Scientist: What is the target?

Colleague: An SLH domain-containing protein from Paenibacillus, possibly just one domain of it. The site is a largely nonpolar helical surface with neighboring loops and a few charged side chains.

Scientist: The target sequence is: MNDPITREQLVVMLMRAADIPAGGETITFTDQGNISSWAREAVDALSGQGIILGDPDGSFQPQKAATRAEAAVTFVRTLEKVKLVQSDM

The starting design, a 69-residue minibinder, is: SNEIERIVELMENMKNLEIAIKLVDILYMVFEVNPDEGMPDEEAVEYIKILKKLKKRLKKRLKKERKKN

In silico complex, binder last:
Amino acid sequence: MNDPITREQLVVMLMRAADIPAGGETITFTDQGNISSWAREAVDALSGQGIILGDPDGSFQPQKAATRAEAAVTFVRTLEKVKLVQSDM
Amino acid sequence: SNEIERIVELMENMKNLEIAIKLVDILYMVFEVNPDEGMPDEEAVEYIKILKKLKKRLKKRLKKERKKN
Repeated sequence: MNDPITREQLVVMLMRAADIPAGGETITFTDQGNISSWAREAVDALSGQGIILGDPDGSFQPQKAATRAEAAVTFVRTLEKVKLVQSDM
Repeated sequence: SNEIERIVELMENMKNLEIAIKLVDILYMVFEVNPDEGMPDEEAVEYIKILKKLKKRLKKRLKKERKKN
């Protein structure tokens, strides 16, 4: 049985699949220290690109299972960023 | 909100179909593996169906692009 995909796992998978560049002003979440070391680059990349914004209370909750609705919203933002970066290179 | 319709629109217009297919697989995996109280399994099945059809169309388009090139 597979464990649910966590928020930080989702972010890593999206960064790697879409090759999301680092950049922009990243967010320091209230629970920044809870982000796994292997996920920090991806969280910084996606927050710097405006793809992830965290919860209203300023937390990210990296080990929380991503909900289907959260995944869909994050996905839309990722695609919109990829569309903008997807110049005719 | 109606994120799935937006996703289909964005992905149908992507230039890099290999990236698009990888991204569909990620979302499909989350919908299958992550039950949640905000989207019951019945509703998620409908989204999974849409994503499977989208992936099929993207794969067909990728095959056609490779044959033309």

How do they meet?

Colleague: The binder's first helix lies along the target's Ala72 to Glu80, its second covers the target's Met13, Ala71 and Phe75, and the following loop reaches the target's Arg68. All structures here are computed, and shifts in binding reflect how a prediction model rates each interface, with nothing measured.

Scientist: Take a mutant with binder Ile26 to Gly and Phe31 to Tyr, both in the second helix.

Colleague: It ranks far worse than the parent sequence. Ile26 rests against the target's Met13, Leu14 and Phe75, whereas glycine only grazes Met13. Tyr31 keeps phenylalanine's contacts with the target's Arg68, so the likelier cause is glycine, which leaves a hollow and tends to destabilize helices.

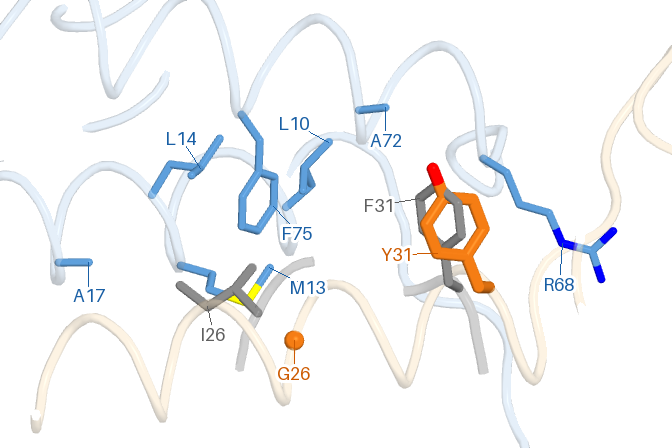
Ile26 to Gly and Phe31 to Tyr near the target's Met13, Phe75 and Arg68, with old side chains gray, new ones orange and target residues blue. Throughout, dashed lines are the polar contacts of just the one model drawn; the text goes by what most predictions agree on, which may be fewer bonds.

Scientist: What about Glu3 to Arg in the first helix, with Leu27 to Ala and Phe31 to Trp?

Colleague: Predicted affinity falls. Arg3 trades contact with the target's Ala72, Val73 and Val76 for a salt bridge to its Glu80, which binder Arg6 loses. Ala27 no longer reaches the target's Ala71, while Trp31 retains the old contacts. The binder settles differently, so blame is hard to assign.

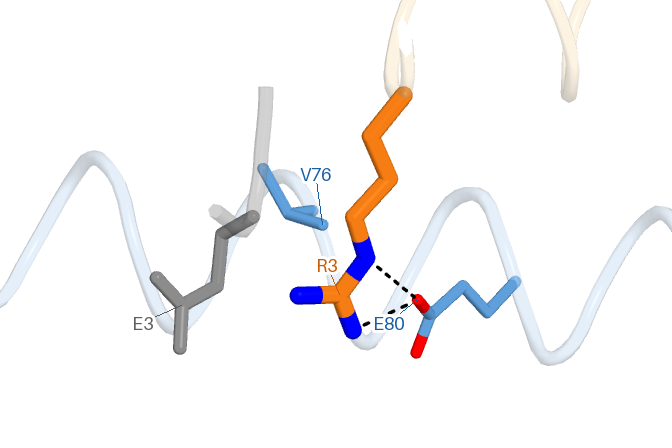
Glu3 to Arg near the target's Val76 and Glu80, with the old binder overlaid on the new pose.

Scientist: And Asn13 to Glu in the first helix, with Ile19 to Thr in the second?

Colleague: This mutant ranks better and becomes the parent sequence. Asn13 has no stable partner, but Glu13 forms a salt bridge with the target's Lys83. Position 19 only skims the target's Ala17 and Ala18 either way. The new charge pair plausibly helps, though it isn't tested alone.

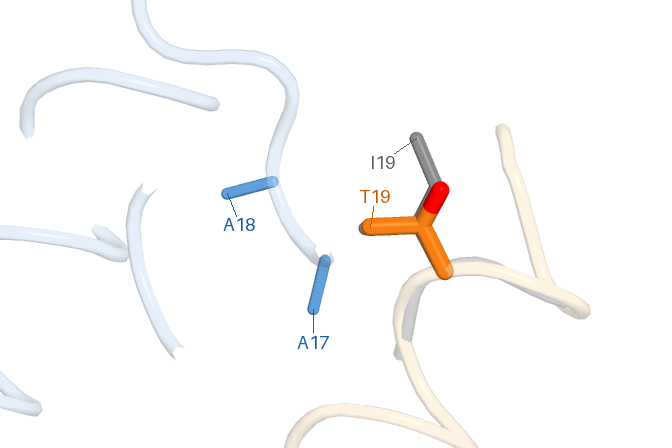
Ile19 to Thr beside the target's Ala17 and Ala18.

Scientist: How do Glu3 to Met and Met11 to Trp fare in the first helix?

Colleague: They underperform in silico. Met3 keeps only the target's Val76 of glutamate's partners. Met11 leans on the target's Leu79, but Trp11 finds no lasting contact, perhaps because a rigid ring cannot fit where a flexible chain does.

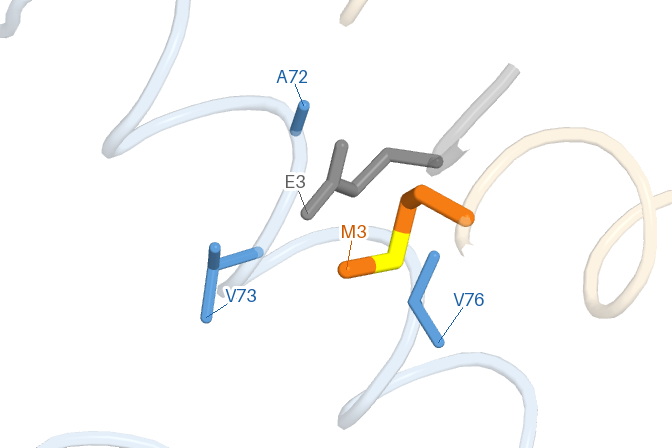
Glu3 to Met by the target's Ala72, Val73 and Val76.

Scientist: Suppose we make Leu23 to Val in the second helix and Glu37 to Asn in the following loop.

Colleague: Predicted affinity falls sharply. Leu23 spans the target's Ala17, Ala18 and Phe75, while the shorter valine reaches only Phe75, and binder Ile26 loses that ring. Asn37 still touches the target's Thr67, which points toward lost nonpolar packing as the problem.

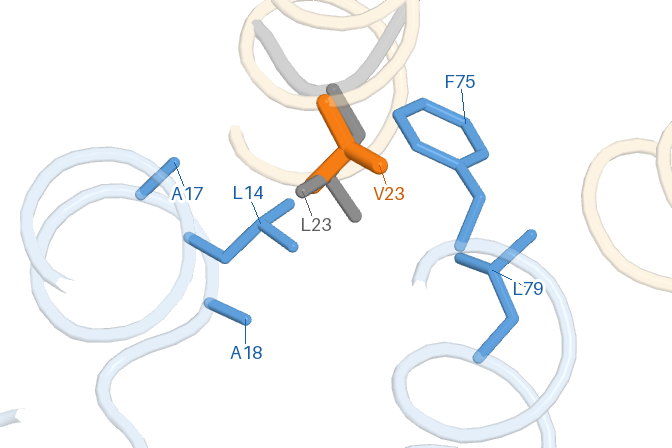
Leu23 to Val among the target's Ala17, Ala18 and Phe75.

Scientist: What happens with Val30 to Ile, Phe31 to Ala and Glu37 to Lys?

Colleague: The mutant ranks much worse. Ile30 adds the target's Ile5 and Leu10 to its Ala71 contact. However, Ala31 loses both the packing and the backbone hydrogen bond with the target's Arg68, and Lys37 leaves its Thr67. Losing the ring against arginine may outweigh the extra nonpolar contact.

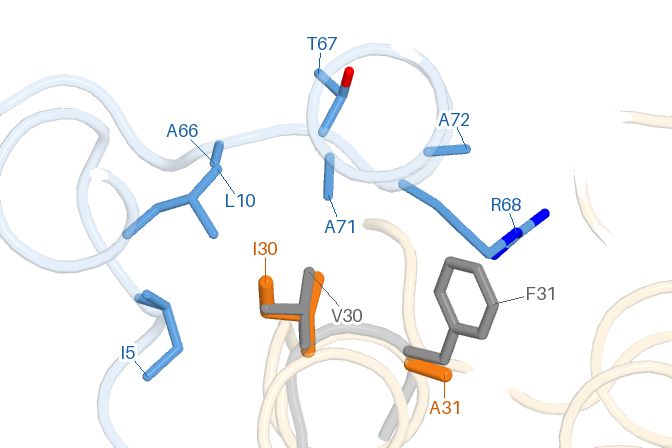
Val30 to Ile and Phe31 to Ala near the target's Ile5, Leu10, Arg68 and Ala71.

Scientist: Consider Glu3 to Asp, Ile4 to Met and Ile7 to Ala, all in the first helix.

Colleague: Predicted affinity rises, and this is the new parent sequence. Asp3 keeps the target's Ala72 and Val73 but lets go of Val76, while Met4 gains a hold on Ala72 that isoleucine lacks. Ala7 only brushes the target's Phe75, Val76 and Leu79, where Ile7 makes full contact. Binder Met11 now reaches that Phe75, and Met14 that Leu79. A smaller residue may let the helix seat better, but the credit is shared.

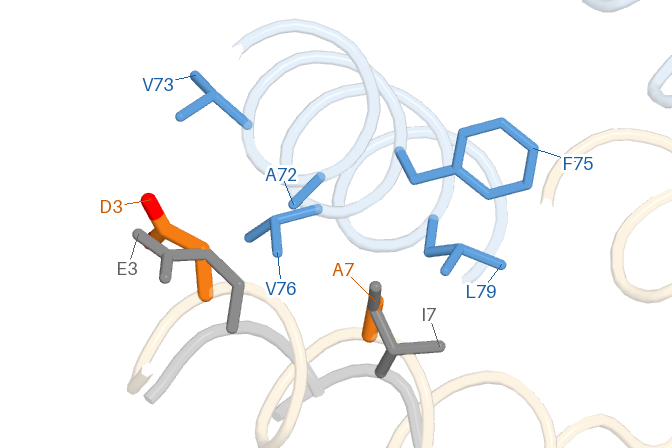
Glu3 to Asp and Ile7 to Ala along the target's Ala72, Val73, Phe75, Val76 and Leu79.

Scientist: From there, what of Asp3 to Gly, Arg6 to Leu and Val33 to Ala?

Colleague: That combination ranks worse. Gly3 gives up most of aspartate's contact, and Leu6 stays on the target's Val76 but cannot pair with its Glu80. In the second helix, Ala33 touches the target's Ile5 instead of Pro4. Either loss in the first helix could matter.

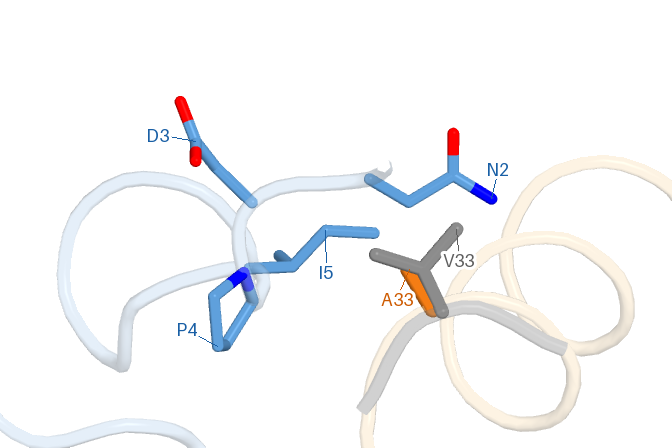
Val33 to Ala near the target's Pro4 and Ile5.

Scientist: And the loop changes Asn34 to Gly and Glu37 to Asn?

Colleague: Predicted affinity is essentially unchanged, so the parent sequence stays. Glycine gives up asparagine's contact with the target's Pro4 and Ile5, and its hydrogen bonds to the backbone of the target's Ile5 and Ala66. Asn37 remains on the target's Thr67. Those bonds seem dispensable, perhaps because water can replace them.

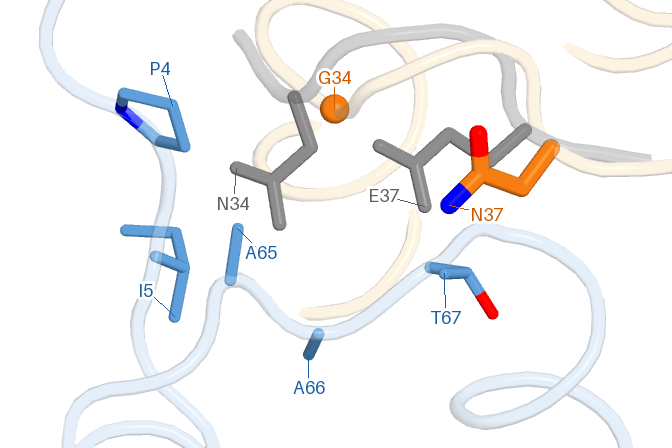
Asn34 to Gly and Glu37 to Asn beside the target's Pro4, Ile5, Ala66 and Thr67.

Scientist: Try Met14 to Tyr and Lys15 to Tyr between the first two helices, plus Lys22 to Val in the second.

Colleague: It ranks about level and isn't kept. Tyr14 adds the target's Val82 to its Leu79 contact, and Tyr15 meets the target's Gln86, where lysine has no partner. But Val22 nearly loses the target's Ala17, and binder Met11 slips off Leu79. Gains and losses may cancel.

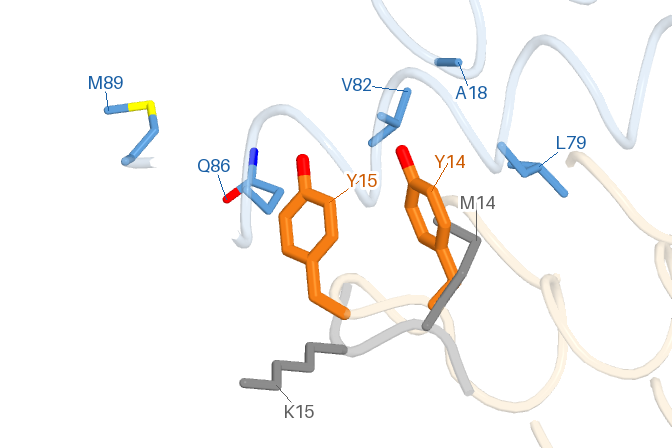
Met14 to Tyr and Lys15 to Tyr near the target's Leu79, Val82 and Gln86.

Scientist: In that same loop, what about Lys15 to Gln and Asn16 to Met?

Colleague: The mutant underperforms badly in silico. Gln15 grazes the target's Gln86, and Met16 contacts it more fully than asparagine does, which doesn't explain the drop. Indirect effects might: binder Met14 loses the target's Leu79, and binder Asp36 loses its salt bridge to the target's Arg68.

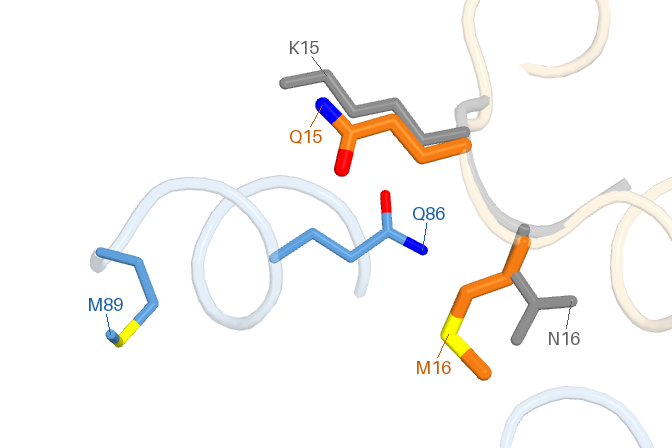
Lys15 to Gln and Asn16 to Met by the target's Gln86 and Met89.

Scientist: How about Ala7 to Glu with Leu27 to Glu?

Colleague: Predicted affinity drops steeply. Glu7 loses alanine's light contacts. Glu27 still meets the target's Ala71 and Phe75 and adds a hydrogen bond to its Ala72 backbone, but the binder repositions, with its Asp3 and Met4 leaving Ala72. Stripping water from charges on this nonpolar surface is probably costly.

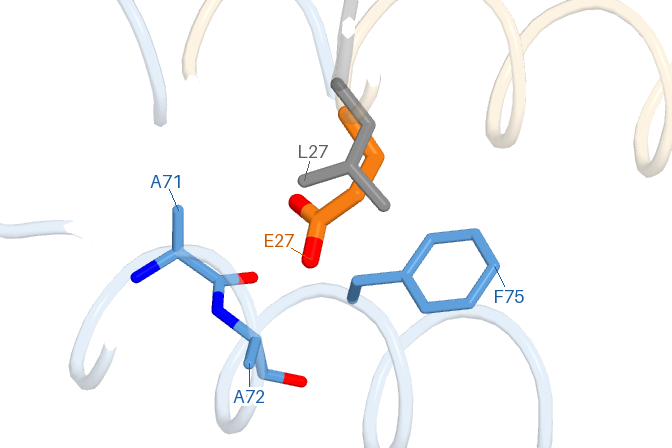
Leu27 to Glu against the target's Ala71, Ala72 and Phe75.

Scientist: And Leu27 to Ile, with Asp41 to Glu in the third helix?

Colleague: It ranks worse. Ile27 keeps leucine's partners. The longer Glu41 forms a salt bridge with the target's Arg68, which Asp41 hardly reaches, but binder Asp36 loses its own, so the pairing merely moves. Binder Met14 also leaves the target's Leu79. The contacts single out neither change.

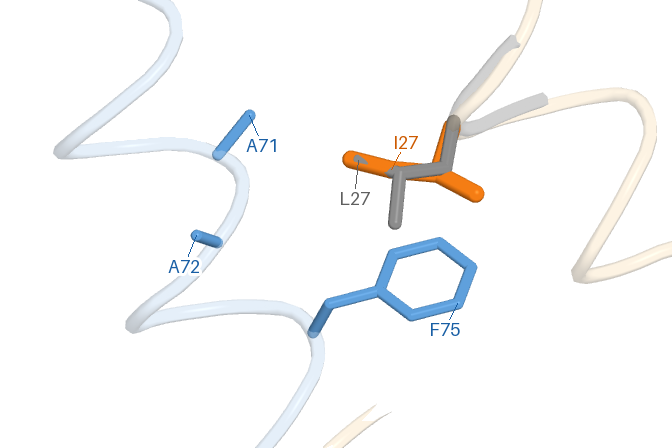
Leu27 to Ile near the target's Ala71 and Phe75.

Scientist: What do Arg6 to Lys and Leu23 to Ala do?

Colleague: They rank far below the parent sequence. Lys6 preserves arginine's contacts with the target's Val76 and Glu80. Ala23 still touches the target's Phe75, but binder Met11 no longer does. As with valine, shortening residue 23 may leave the space around that ring underfilled.

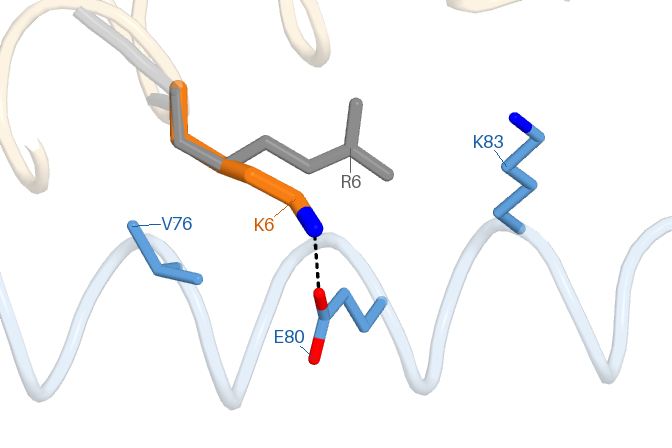
Arg6 to Lys near the target's Val76, Glu80 and Lys83.

Scientist: Take Ala7 to Asp, Thr19 to Met and Phe31 to Trp.

Colleague: The predicted loss of affinity is large. Met19 gains firmer contact with the target's Ala18, but Asp7 has no partner, and Trp31 stays against the target's Arg68 without the backbone hydrogen bond. The binder is displaced, much as with Glu7, suggesting that an acid is unwelcome at position 7.

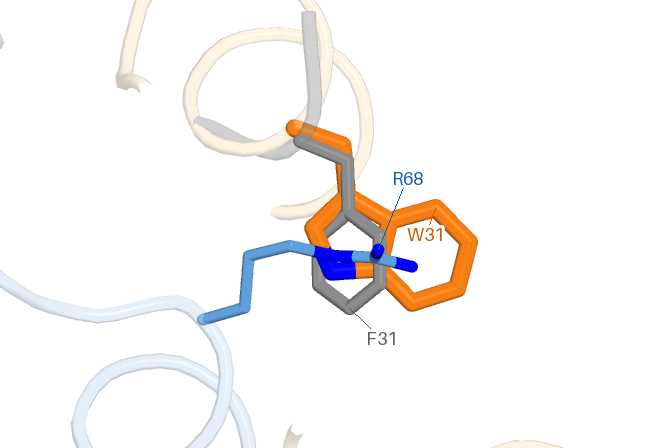
Phe31 to Trp beside the target's Arg68.

Scientist: And Arg6 to Glu with Ala7 to Thr?

Colleague: This mutant ranks far worse. Glu6 replaces the salt bridge to the target's Glu80 with a likely repulsion and leaves its Val76. Thr7 only skims the target's Val76 and Leu79, while binder Asp3 and Met4 come off its Ala72. The charge reversal is a likely contributor.

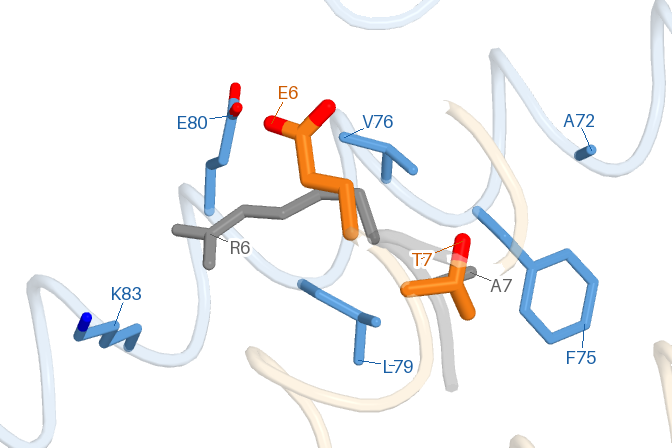
Arg6 to Glu and Ala7 to Thr facing the target's Val76, Leu79 and Glu80.

Scientist: Which design comes out best overall?

Colleague: The one carrying Asp3, Met4, Ala7, Glu13 and Thr19. It outperforms the start in silico and has a confidently predicted interface.

Its sequence is: SNDMERAVELMEEMKNLETAIKLVDILYMVFEVNPDEGMPDEEAVEYIKILKKLKKRLKKRLKKERKKN

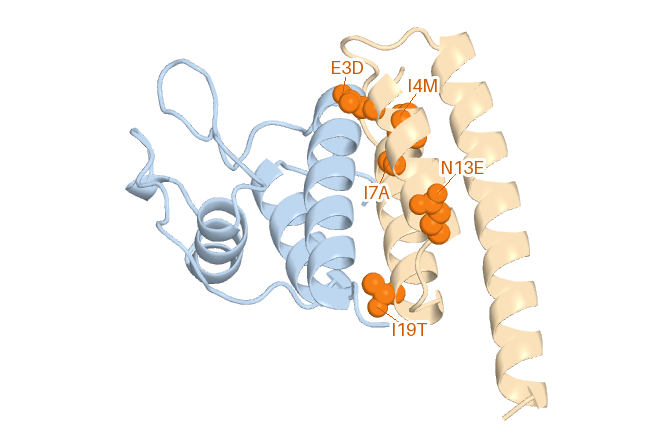
The final complex, with the target pale blue, the binder pale orange and side chains that differ from the start as orange spheres.

Scientist: So what does this target want from a binder?

Colleague: The predictions favor nonpolar cover over the target's Ala71, Phe75 and Leu79, supplied by binder Leu10, Met11, Leu23, Ile26 and Leu27, with a small alanine at position 7 alongside Asp3 and Met4. Around that patch, they favor binder Arg6 opposite the target's Glu80, Glu13 opposite its Lys83, and Phe31 and Asp36 at its Arg68. Binder positions 34 and 37 look more forgiving.

Since the changes come in groups, each assignment is an inference. Still, the predictions argue against shrinking binder residues 23, 26 or 31, placing acids at 6, 7 or 27, or crowding position 11 with tryptophan.